The target was a bacterial four helix bundle protein.

Target sequence: MNDELKTNQHSALSTQSSAKPQVSAELKITDRSFSFSVRVVKLCQFLENKDRVSKTLANQLLRSGTSIGANIEEAQAGQSKADFIAKMSIARKEARETHYWLRLLKESEIVSEAQLSEVINEADEIIRILTAIVKTSQTRNSNAR

Starting antibody Fv, numbered sequentially along each chain: VH: EVQLVQSGAEVKKPGASVKVSCKASGYTFTDRIIYWVRQAPGQGLEWIGEIATDGEYSNFNEKFKSRATLTVDTSTSTAYLELSSLRSEDTAVYYCARGARKIYWGQGTLVTVSS VL: DIQMTQSPSSLSASVGDRVTITCKASQNIGDSVAWFQQKPGKAPKGLIRSASTLYSGVPSRFSGSGSGTDFTLTISSLQPEDFATYYCQQAYSYPLTFGQGTKVEIK

The two are predicted to dock like this:
Amino acid sequence: MNDELKTNQHSALSTQSSAKPQVSAELKITDRSFSFSVRVVKLCQFLENKDRVSKTLANQLLRSGTSIGANIEEAQAGQSKADFIAKMSIARKEARETHYWLRLLKESEIVSEAQLSEVINEADEIIRILTAIVKTSQTRNSNAR
Amino acid sequence: EVQLVQSGAEVKKPGASVKVSCKASGYTFTDRIIYWVRQAPGQGLEWIGEIATDGEYSNFNEKFKSRATLTVDTSTSTAYLELSSLRSEDTAVYYCARGARKIYWGQGTLVTVSS
Amino acid sequence: DIQMTQSPSSLSASVGDRVTITCKASQNIGDSVAWFQQKPGKAPKGLIRSASTLYSGVPSRFSGSGSGTDFTLTISSLQPEDFATYYCQQAYSYPLTFGQGTKVEIK
Repeated sequence: MNDELKTNQHSALSTQSSAKPQVSAELKITDRSFSFSVRVVKLCQFLENKDRVSKTLANQLLRSGTSIGANIEEAQAGQSKADFIAKMSIARKEARETHYWLRLLKESEIVSEAQLSEVINEADEIIRILTAIVKTSQTRNSNAR
Repeated sequence: EVQLVQSGAEVKKPGASVKVSCKASGYTFTDRIIYWVRQAPGQGLEWIGEIATDGEYSNFNEKFKSRATLTVDTSTSTAYLELSSLRSEDTAVYYCARGARKIYWGQGTLVTVSS
Repeated sequence: DIQMTQSPSSLSASVGDRVTITCKASQNIGDSVAWFQQKPGKAPKGLIRSASTLYSGVPSRFSGSGSGTDFTLTISSLQPEDFATYYCQQAYSYPLTFGQGTKVEIK
């Protein structure tokens, strides 16, 4: 019973070689969140060369932005559906926090809007994807009972 | 309050260079981005590029990258656009701008390129 | 490059009219759209940023809406000082690009 979430994830990732779009979609969020983290690191490196306020915001952004992918990776290794839902919910919370820090930076003149727009949009898309994943997993969890 | 005051109109021959200045007042020059935009007569707006006022970052529209130079002088709170190898199609009003929550535009600098 | 297509290219309207100008992006740009007003011989003036946020000091009769590819500038009750050319601009990716402009003329 508690293996249903773990089995569902492992089946989707380990046995879906012939169903490439489904495997690609799950690999897509893992790959997307990793690429997003790389962009956050690069933005934070830019901010480290600025004033102390910018450095402080960079530290907040770095922590929250890289935590998204870390929690998605932790969710893949989870031992139950409840653990998967919990880790993905944390990733969504971190994505919302990251989106907030990026929007705060957008209100400054330190960084141009075009330096931020793509990463802000990707954060918003990641939030939407994680929301759908959590909702789907909660529905399956309820139905399995 | 921030004001952007640009240098006066210029008349140039093809092949020459022009350097347009944009002086900021209002004590908010540092850690900012200055944008450069132009408008040919009767035409729309075209982004040329942008520069950070600490001089550590600039980016250009590829169309201008080989001919445009953006610089800043923090001691005078002044940004500069230099455009070389001028052509008649470079005839335009050149604007500087800055801001995020409130946007400030320079008054524009007419550059006329004619033989 | 992201193309920004405005419509209409011009319109005639009377004081008090509701005016709607549209702007379409060639790809999804989220809310990364600004709107500018320009009068002959003057620098542009910022109206809207982030698709719907008014710049400081802009009258509330101006509003913006849209997300993704389709954006709208609305003037709820046209005033004499609103006869100008209006430009949309994307701030999503380089190079920054503008719409062709919409001239609002007195009827």

All structures and outcomes here were predicted by computation, and none was measured in an experiment.

## Mutant 1

Light-chain A91S replaced a CDR-L3 alanine that lay against target Glu113 and hydrogen-bonded through its backbone to target Ser117. Against the starting design, the first reference, it was predicted to be very harmful. No reliable binding pose emerged, so the contacts could not explain the cost of one added hydroxyl.

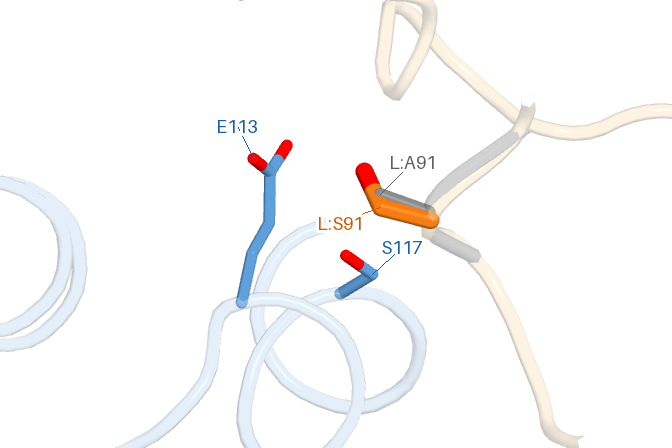
Light-chain A91S overlaid on the reference pose by target Glu113 and Ser117, with the old side chain gray, the new one orange and target residues blue. Dashes in these pictures mark polar contacts in a single prediction; the text counts only contacts that most of the models share.

## Mutant 2

Light-chain Arg49, in the framework, formed a salt bridge with target Glu107. The edit R49L was predicted to be strongly harmful, and the antibody could not be placed with confidence. Leucine is shorter and uncharged, so losing the ion pair was the likely cause.

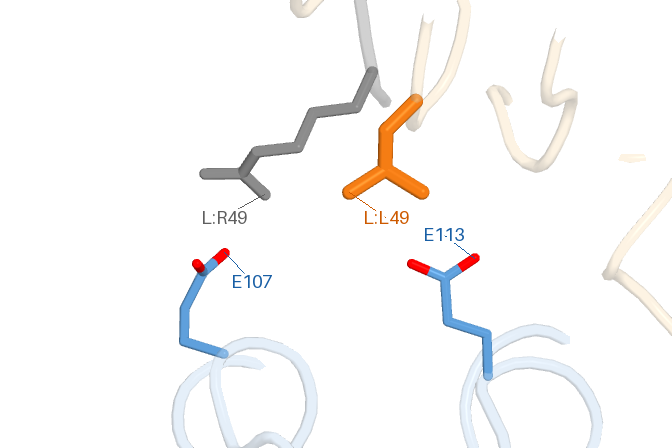
Light-chain R49L with target Glu107 and Glu113.

## Mutant 3

In CDR-L3, light-chain Y94R changed a tyrosine that hydrogen-bonded to target Ser112 and rested on target Ala114. This was predicted to be very harmful and left the pose uncertain. A flexible, charged arginine probably made a poor substitute for a flat ring against these small residues.

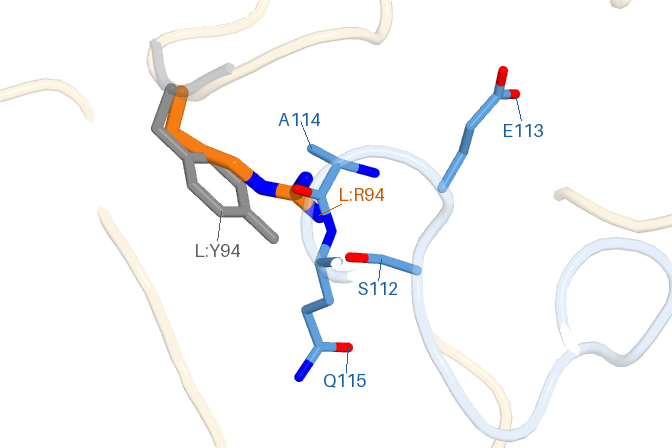
Light-chain Y94R overlaid on the reference pose by target Ser112, Glu113, Ala114 and Gln115.

## Mutant 4

Heavy-chain R32F came with light-chain Y94F. The CDR-H1 arginine lay against target Glu109 in a salt bridge, while the tyrosine contacted target Ser112 and Ala114. Together the edits were predicted to be severely harmful, and no dependable pose was found. Phenylalanine could supply neither the charge nor the hydroxyl, and either loss might have been responsible.

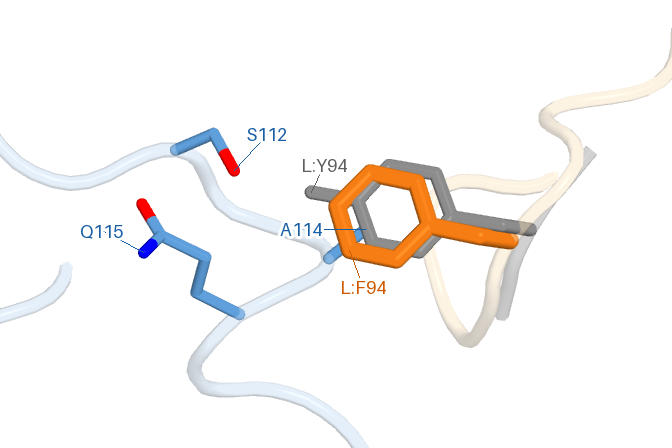
Light-chain Y94F with target Ser112, Ala114 and Gln115.

## Mutant 5

Heavy-chain I33T altered a CDR-H1 isoleucine packed against target Val111 and Ser112. It was predicted to be very harmful, with no clear binding arrangement. Threonine is also branched but is smaller and more polar, so it probably offered this target loop too little hydrophobic surface.

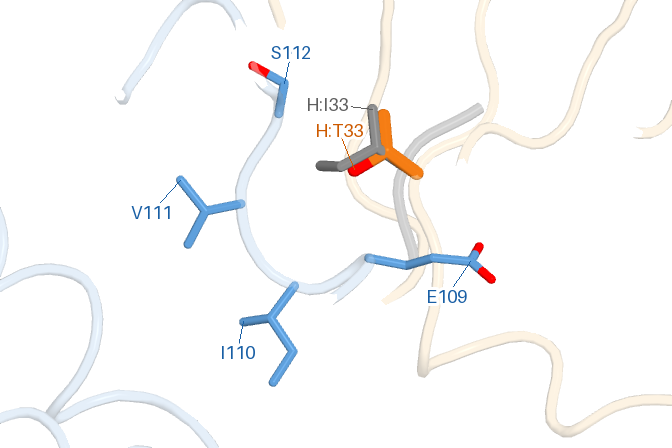
Heavy-chain I33T overlaid on the reference pose by target Glu109, Ile110, Val111 and Ser112.

## Mutant 6

Heavy-chain A52Y was paired with light-chain Y92F. The CDR-H2 alanine had no consistent target contact, and the CDR-L3 tyrosine lay across target Ser117, Glu118 and Asn121. The pair was predicted to be helpful, and this mutant became the reference.

Heavy-chain Tyr52 packed against target Phe46 and Val111 and hydrogen-bonded to the backbone of target Ser112, while light-chain Phe92 kept the old packing. Elsewhere, heavy-chain Asp31 no longer sat near the like-charged target Asp51, and heavy-chain Tyr35 and Tyr57 lost their packing on target Ser112 and Gln115, respectively. Covering the hydrophobic patch was a plausible benefit, though this mutant alone did not separate the edits.

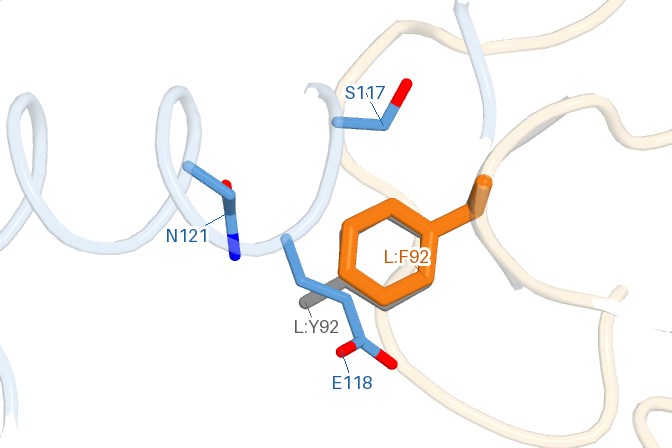
Light-chain Y92F with target Ser117, Glu118 and Asn121.

## Mutant 7

Heavy-chain G55T added a side chain at a CDR-H2 glycine that made no regular contact with the target. Predicted to be helpful, it was carried into the reference. Thr55 leaned on target Lys50. Lysine has a long hydrocarbon stem beneath its charge, which probably gave the threonine a useful packing surface.

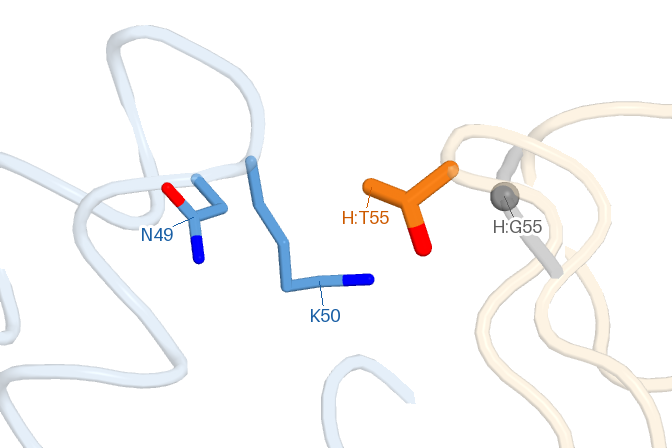
Heavy-chain G55T with target Asn49 and Lys50.

## Mutant 8

Light-chain A91S was made again, now where the alanine touched target Glu113 and formed backbone hydrogen bonds to target Ala114 and Ser117. It was predicted to be harmless, changing little, and was not kept.

Ser91 gained a hydrogen bond to target Glu113 but lost the one to Ser117. Light-chain Asp31 came near the like-charged target Glu113, and heavy-chain Arg32 lost its salt bridge to target Glu109, so gains and losses may have cancelled. The contrast with mutant 1 suggested that tolerance for serine depended on the rest of the interface.

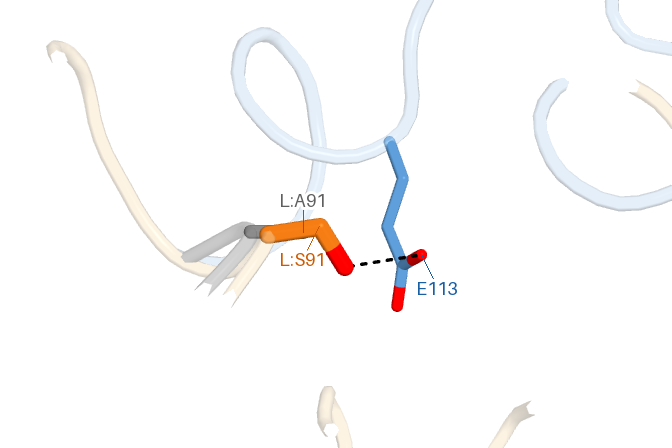
Light-chain A91S with target Glu113.

## Mutant 9

Two heavy-chain edits, Y52M and T55Q, were combined. Tyr52 covered target Phe46 and Val111 and hydrogen-bonded to target Gln115 and the Ser112 backbone, while Thr55 touched target Lys50. The combination was predicted to be very harmful.

The pose shifted. Met52 touched target Phe46 and Gln115 without either hydrogen bond, and Gln55 only grazed target Phe46, Asn49 and Lys50. CDR-H2 seemed to have lost anchoring at both positions, so neither edit could be singled out.

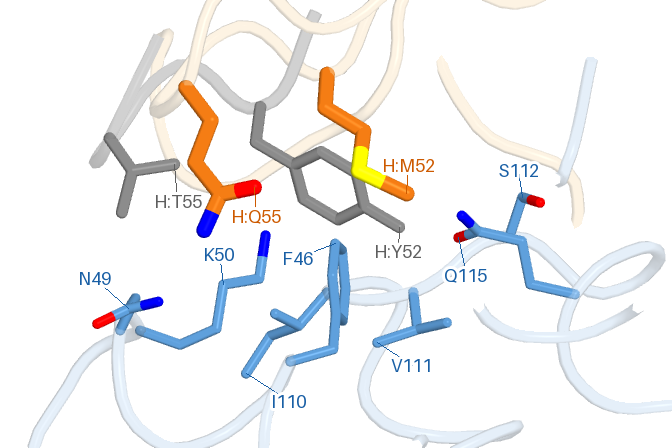
Heavy-chain Y52M and T55Q with target Phe46, Asn49, Lys50, Val111, Ser112 and Gln115.

## Mutant 10

Light-chain F92Y restored the original tyrosine where phenylalanine lay on target Ser117, Glu118 and Asn121. The reversal was predicted to be harmless but no improvement, and the reference stood. Tyr92 retained the packing on target Ser117 and Glu118, though not Asn121. The hydroxyl apparently mattered little, pointing to heavy-chain A52Y as the useful edit in mutant 6.

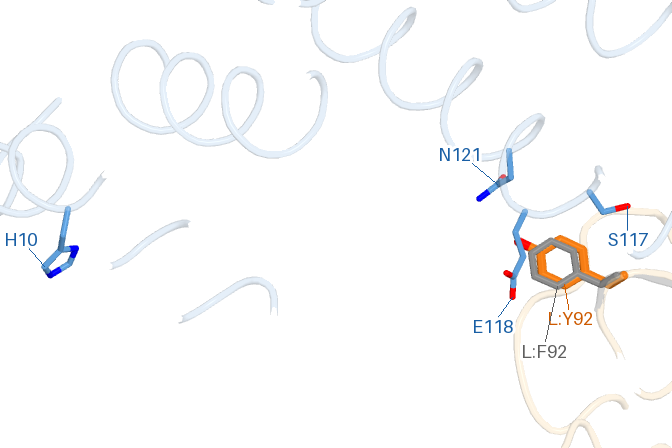
Light-chain F92Y with target His10, Ser117, Glu118 and Asn121.

## Mutant 11

Heavy-chain Y52F and A100V were made together. Tyr52 sat on target Phe46 and Val111 with hydrogen bonds to Ser112 and Gln115, and the backbone of Ala100, in CDR-H3, bonded to target Glu109. These edits were predicted to be strongly harmful.

Phe52 touched all four of the tyrosine's partners but formed neither hydrogen bond. Val100 kept its backbone bond and added packing on target Glu109. The missing hydroxyl was a plausible cause, although a cost from the bulkier valine could not be excluded.

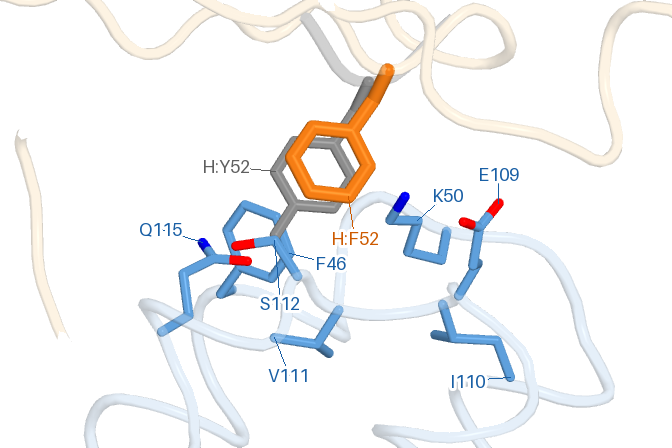
Heavy-chain Y52F among target residues including Phe46, Val111, Ser112 and Gln115.

## Mutant 12

Heavy-chain K102L accompanied light-chain S32Y and A91S. The CDR-H3 lysine only brushed target Glu109, the CDR-L1 serine hydrogen-bonded to target Glu113 and Ser117, and the alanine contacted target Glu113, Ala114 and Ser117. The set was predicted to be helpful, and all three edits entered the reference.

Light-chain Tyr32 spread over target Lys106, Glu113 and Ser117, light-chain Ser91 added a hydrogen bond to target Glu113, and heavy-chain Leu102 had no lasting contact. Heavy-chain Thr55 and Ala100 gained packing on target Asn49 and Glu109, respectively, although heavy-chain Asp31 again approached target Asp51. A broad ring may have suited the long lysine and glutamate side chains, but the credit could not be divided.

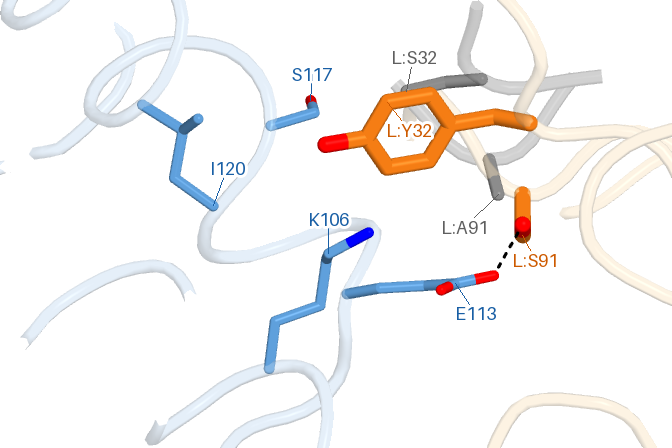
Light-chain S32Y and A91S with target Lys106, Glu113, Ser117 and Ile120.

## Mutant 13

Light-chain G30N replaced a CDR-L1 glycine with no persistent target contact. The edit was predicted to be harmless, with little net effect, and was not retained. Asn30 hydrogen-bonded to target Asn121, but that bond may have merely replaced similar ones to water.

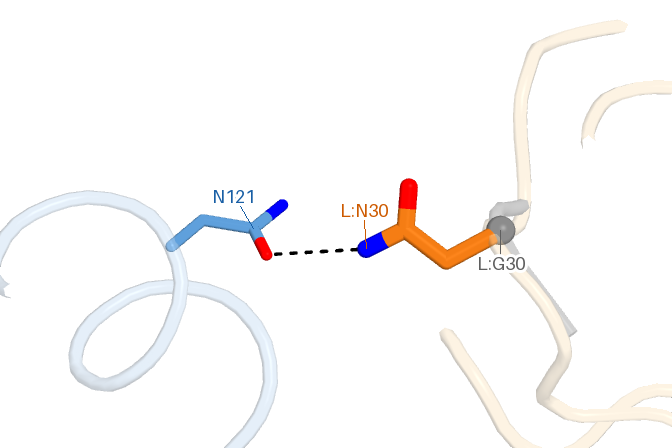
Light-chain G30N with target Asn121.

## Mutant 14

This mutant combined heavy-chain Y35R and E50Y with light-chain Y32H. Heavy-chain Tyr35 (CDR-H1) skimmed target Ser112, heavy-chain Glu50 (CDR-H2) hydrogen-bonded to it, and light-chain Tyr32 covered target Lys106, Glu113 and Ser117. The trio was predicted to be severely harmful and gave no trustworthy pose. Altered charge and bulk around target Ser112, or the smaller histidine ring, could each have contributed.

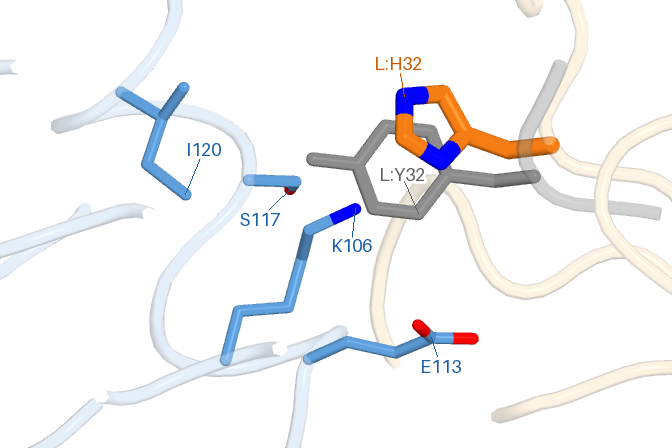
Light-chain Y32H overlaid on the reference pose by target Lys106, Glu113, Ser117 and Ile120.

## Mutant 15

Heavy-chain Y57F and A100T were joined by light-chain F92Y. The old residues rested on target Phe46, Glu109 and Ser117, respectively, the last also through a backbone hydrogen bond. Overall the edits were predicted to be harmless and about neutral, so the reference was unchanged.

Both aromatic replacements kept their contacts, suggesting that the rings mattered more than the hydroxyls. Heavy-chain Thr100 hydrogen-bonded to target Glu109 and touched target Ser112, without evident net benefit.

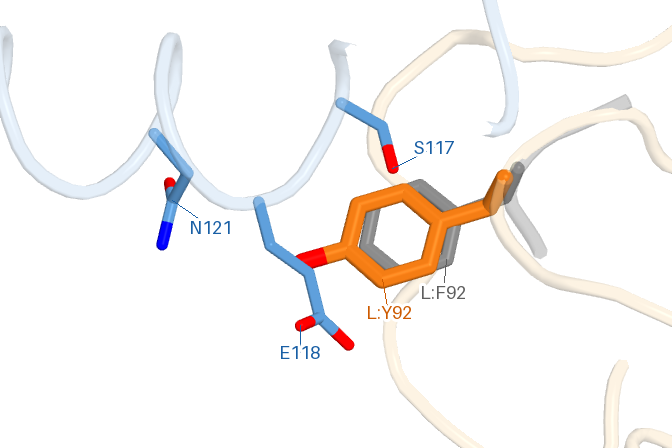
Light-chain F92Y with target Ser117, Glu118 and Asn121.

## Mutant 16

Heavy-chain Y52W came with light-chain Y32S. The first tyrosine engaged target Phe46, Val111, Ser112 and Gln115, and the second lay over target Lys106, Glu113 and Ser117. Replacing both was predicted to be very harmful.

Heavy-chain Trp52 touched the same residues plus target Lys50, but lacked both hydrogen bonds. Heavy-chain Thr55 lost target Asn49 and Lys50, and heavy-chain Asn59 lost its bond to target Gln115. Light-chain Ser32 regained hydrogen bonds to target Glu113 and Ser117, and light-chain Asp31 formed a salt bridge with target Lys106. The larger ring may have unsettled CDR-H2, though the lost light-chain packing could also have mattered.

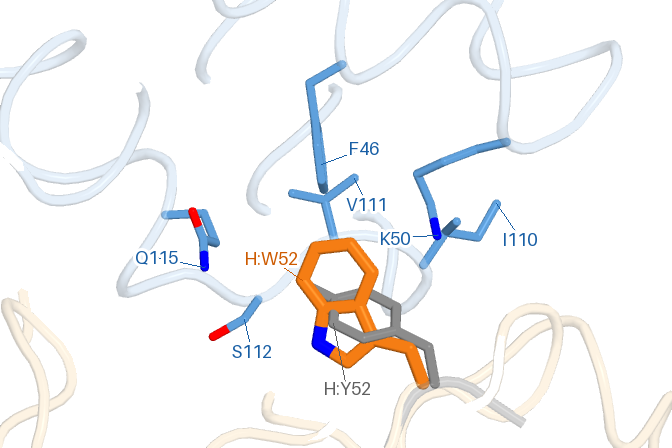
Heavy-chain Y52W, with the reference overlaid on the new pose, by target Phe46, Lys50, Val111, Ser112 and Gln115.

## Mutant 17

Heavy-chain Y52N alone replaced the tyrosine that covered target Phe46 and Val111 and bonded to target Ser112 and Gln115. It was predicted to be strongly harmful, and the complex could not be modelled reliably. Asparagine can form hydrogen bonds, but probably lacked the reach and hydrophobic surface to serve both sets of partners.

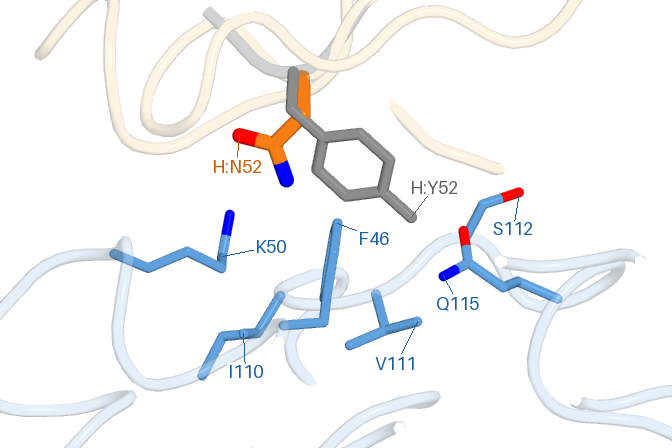
Heavy-chain Y52N overlaid on the reference pose by target Phe46, Lys50, Val111, Ser112 and Gln115.

## Final design

The best design was mutant 12, predicted to be far better than the start. It carried heavy-chain A52Y, G55T and K102L and light-chain S32Y, A91S and Y92F.

Final sequence: VH: EVQLVQSGAEVKKPGASVKVSCKASGYTFTDRIIYWVRQAPGQGLEWIGEIYTDTEYSNFNEKFKSRATLTVDTSTSTAYLELSSLRSEDTAVYYCARGARLIYWGQGTLVTVSS VL: DIQMTQSPSSLSASVGDRVTITCKASQNIGDYVAWFQQKPGKAPKGLIRSASTLYSGVPSRFSGSGSGTDFTLTISSLQPEDFATYYCQQSFSYPLTFGQGTKVEIK

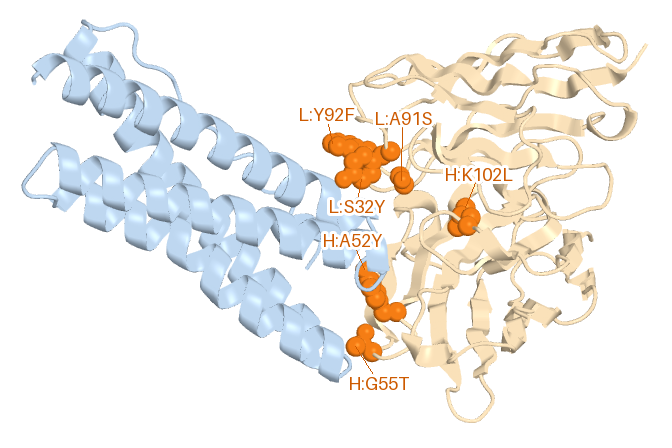
The final complex, with the target pale blue, the binder pale orange and side chains that differ from the start as orange spheres.

## What the predictions favored

The clearest preference was for tyrosine at heavy-chain 52, with its ring on target Phe46 and Val111 and hydrogen bonds to target Ser112 and Gln115. Asparagine there was predicted to be very harmful, as were mutants carrying methionine, phenylalanine or tryptophan, though each of those had a second edit. Threonine was favored over glycine at heavy-chain 55, against target Lys50.

Along the target helix bearing Glu113 and Ser117, the predictions favored light-chain Tyr32 with Ser91, although the tyrosine was never tested alone and the serine alone gave no gain. Either phenylalanine or tyrosine served at light-chain 92, and apparently at heavy-chain 57.

The predictions also favored keeping hydrophobic heavy-chain Ile33 and aromatic light-chain Tyr94 at target Ser112, and positive light-chain Arg49 opposite target Glu107. In the confidently modelled final interface, heavy-chain Arg101 paired with target Glu107, Glu109 and Glu113, heavy-chain Asp54 with target Lys50, and heavy-chain Glu50 bonded to target Ser112, though none was edited alone. The changes to avoid were removing the charge at light-chain 49, disturbing the side chains around target Ser112, and giving up the combination of ring and hydroxyl at heavy-chain 52.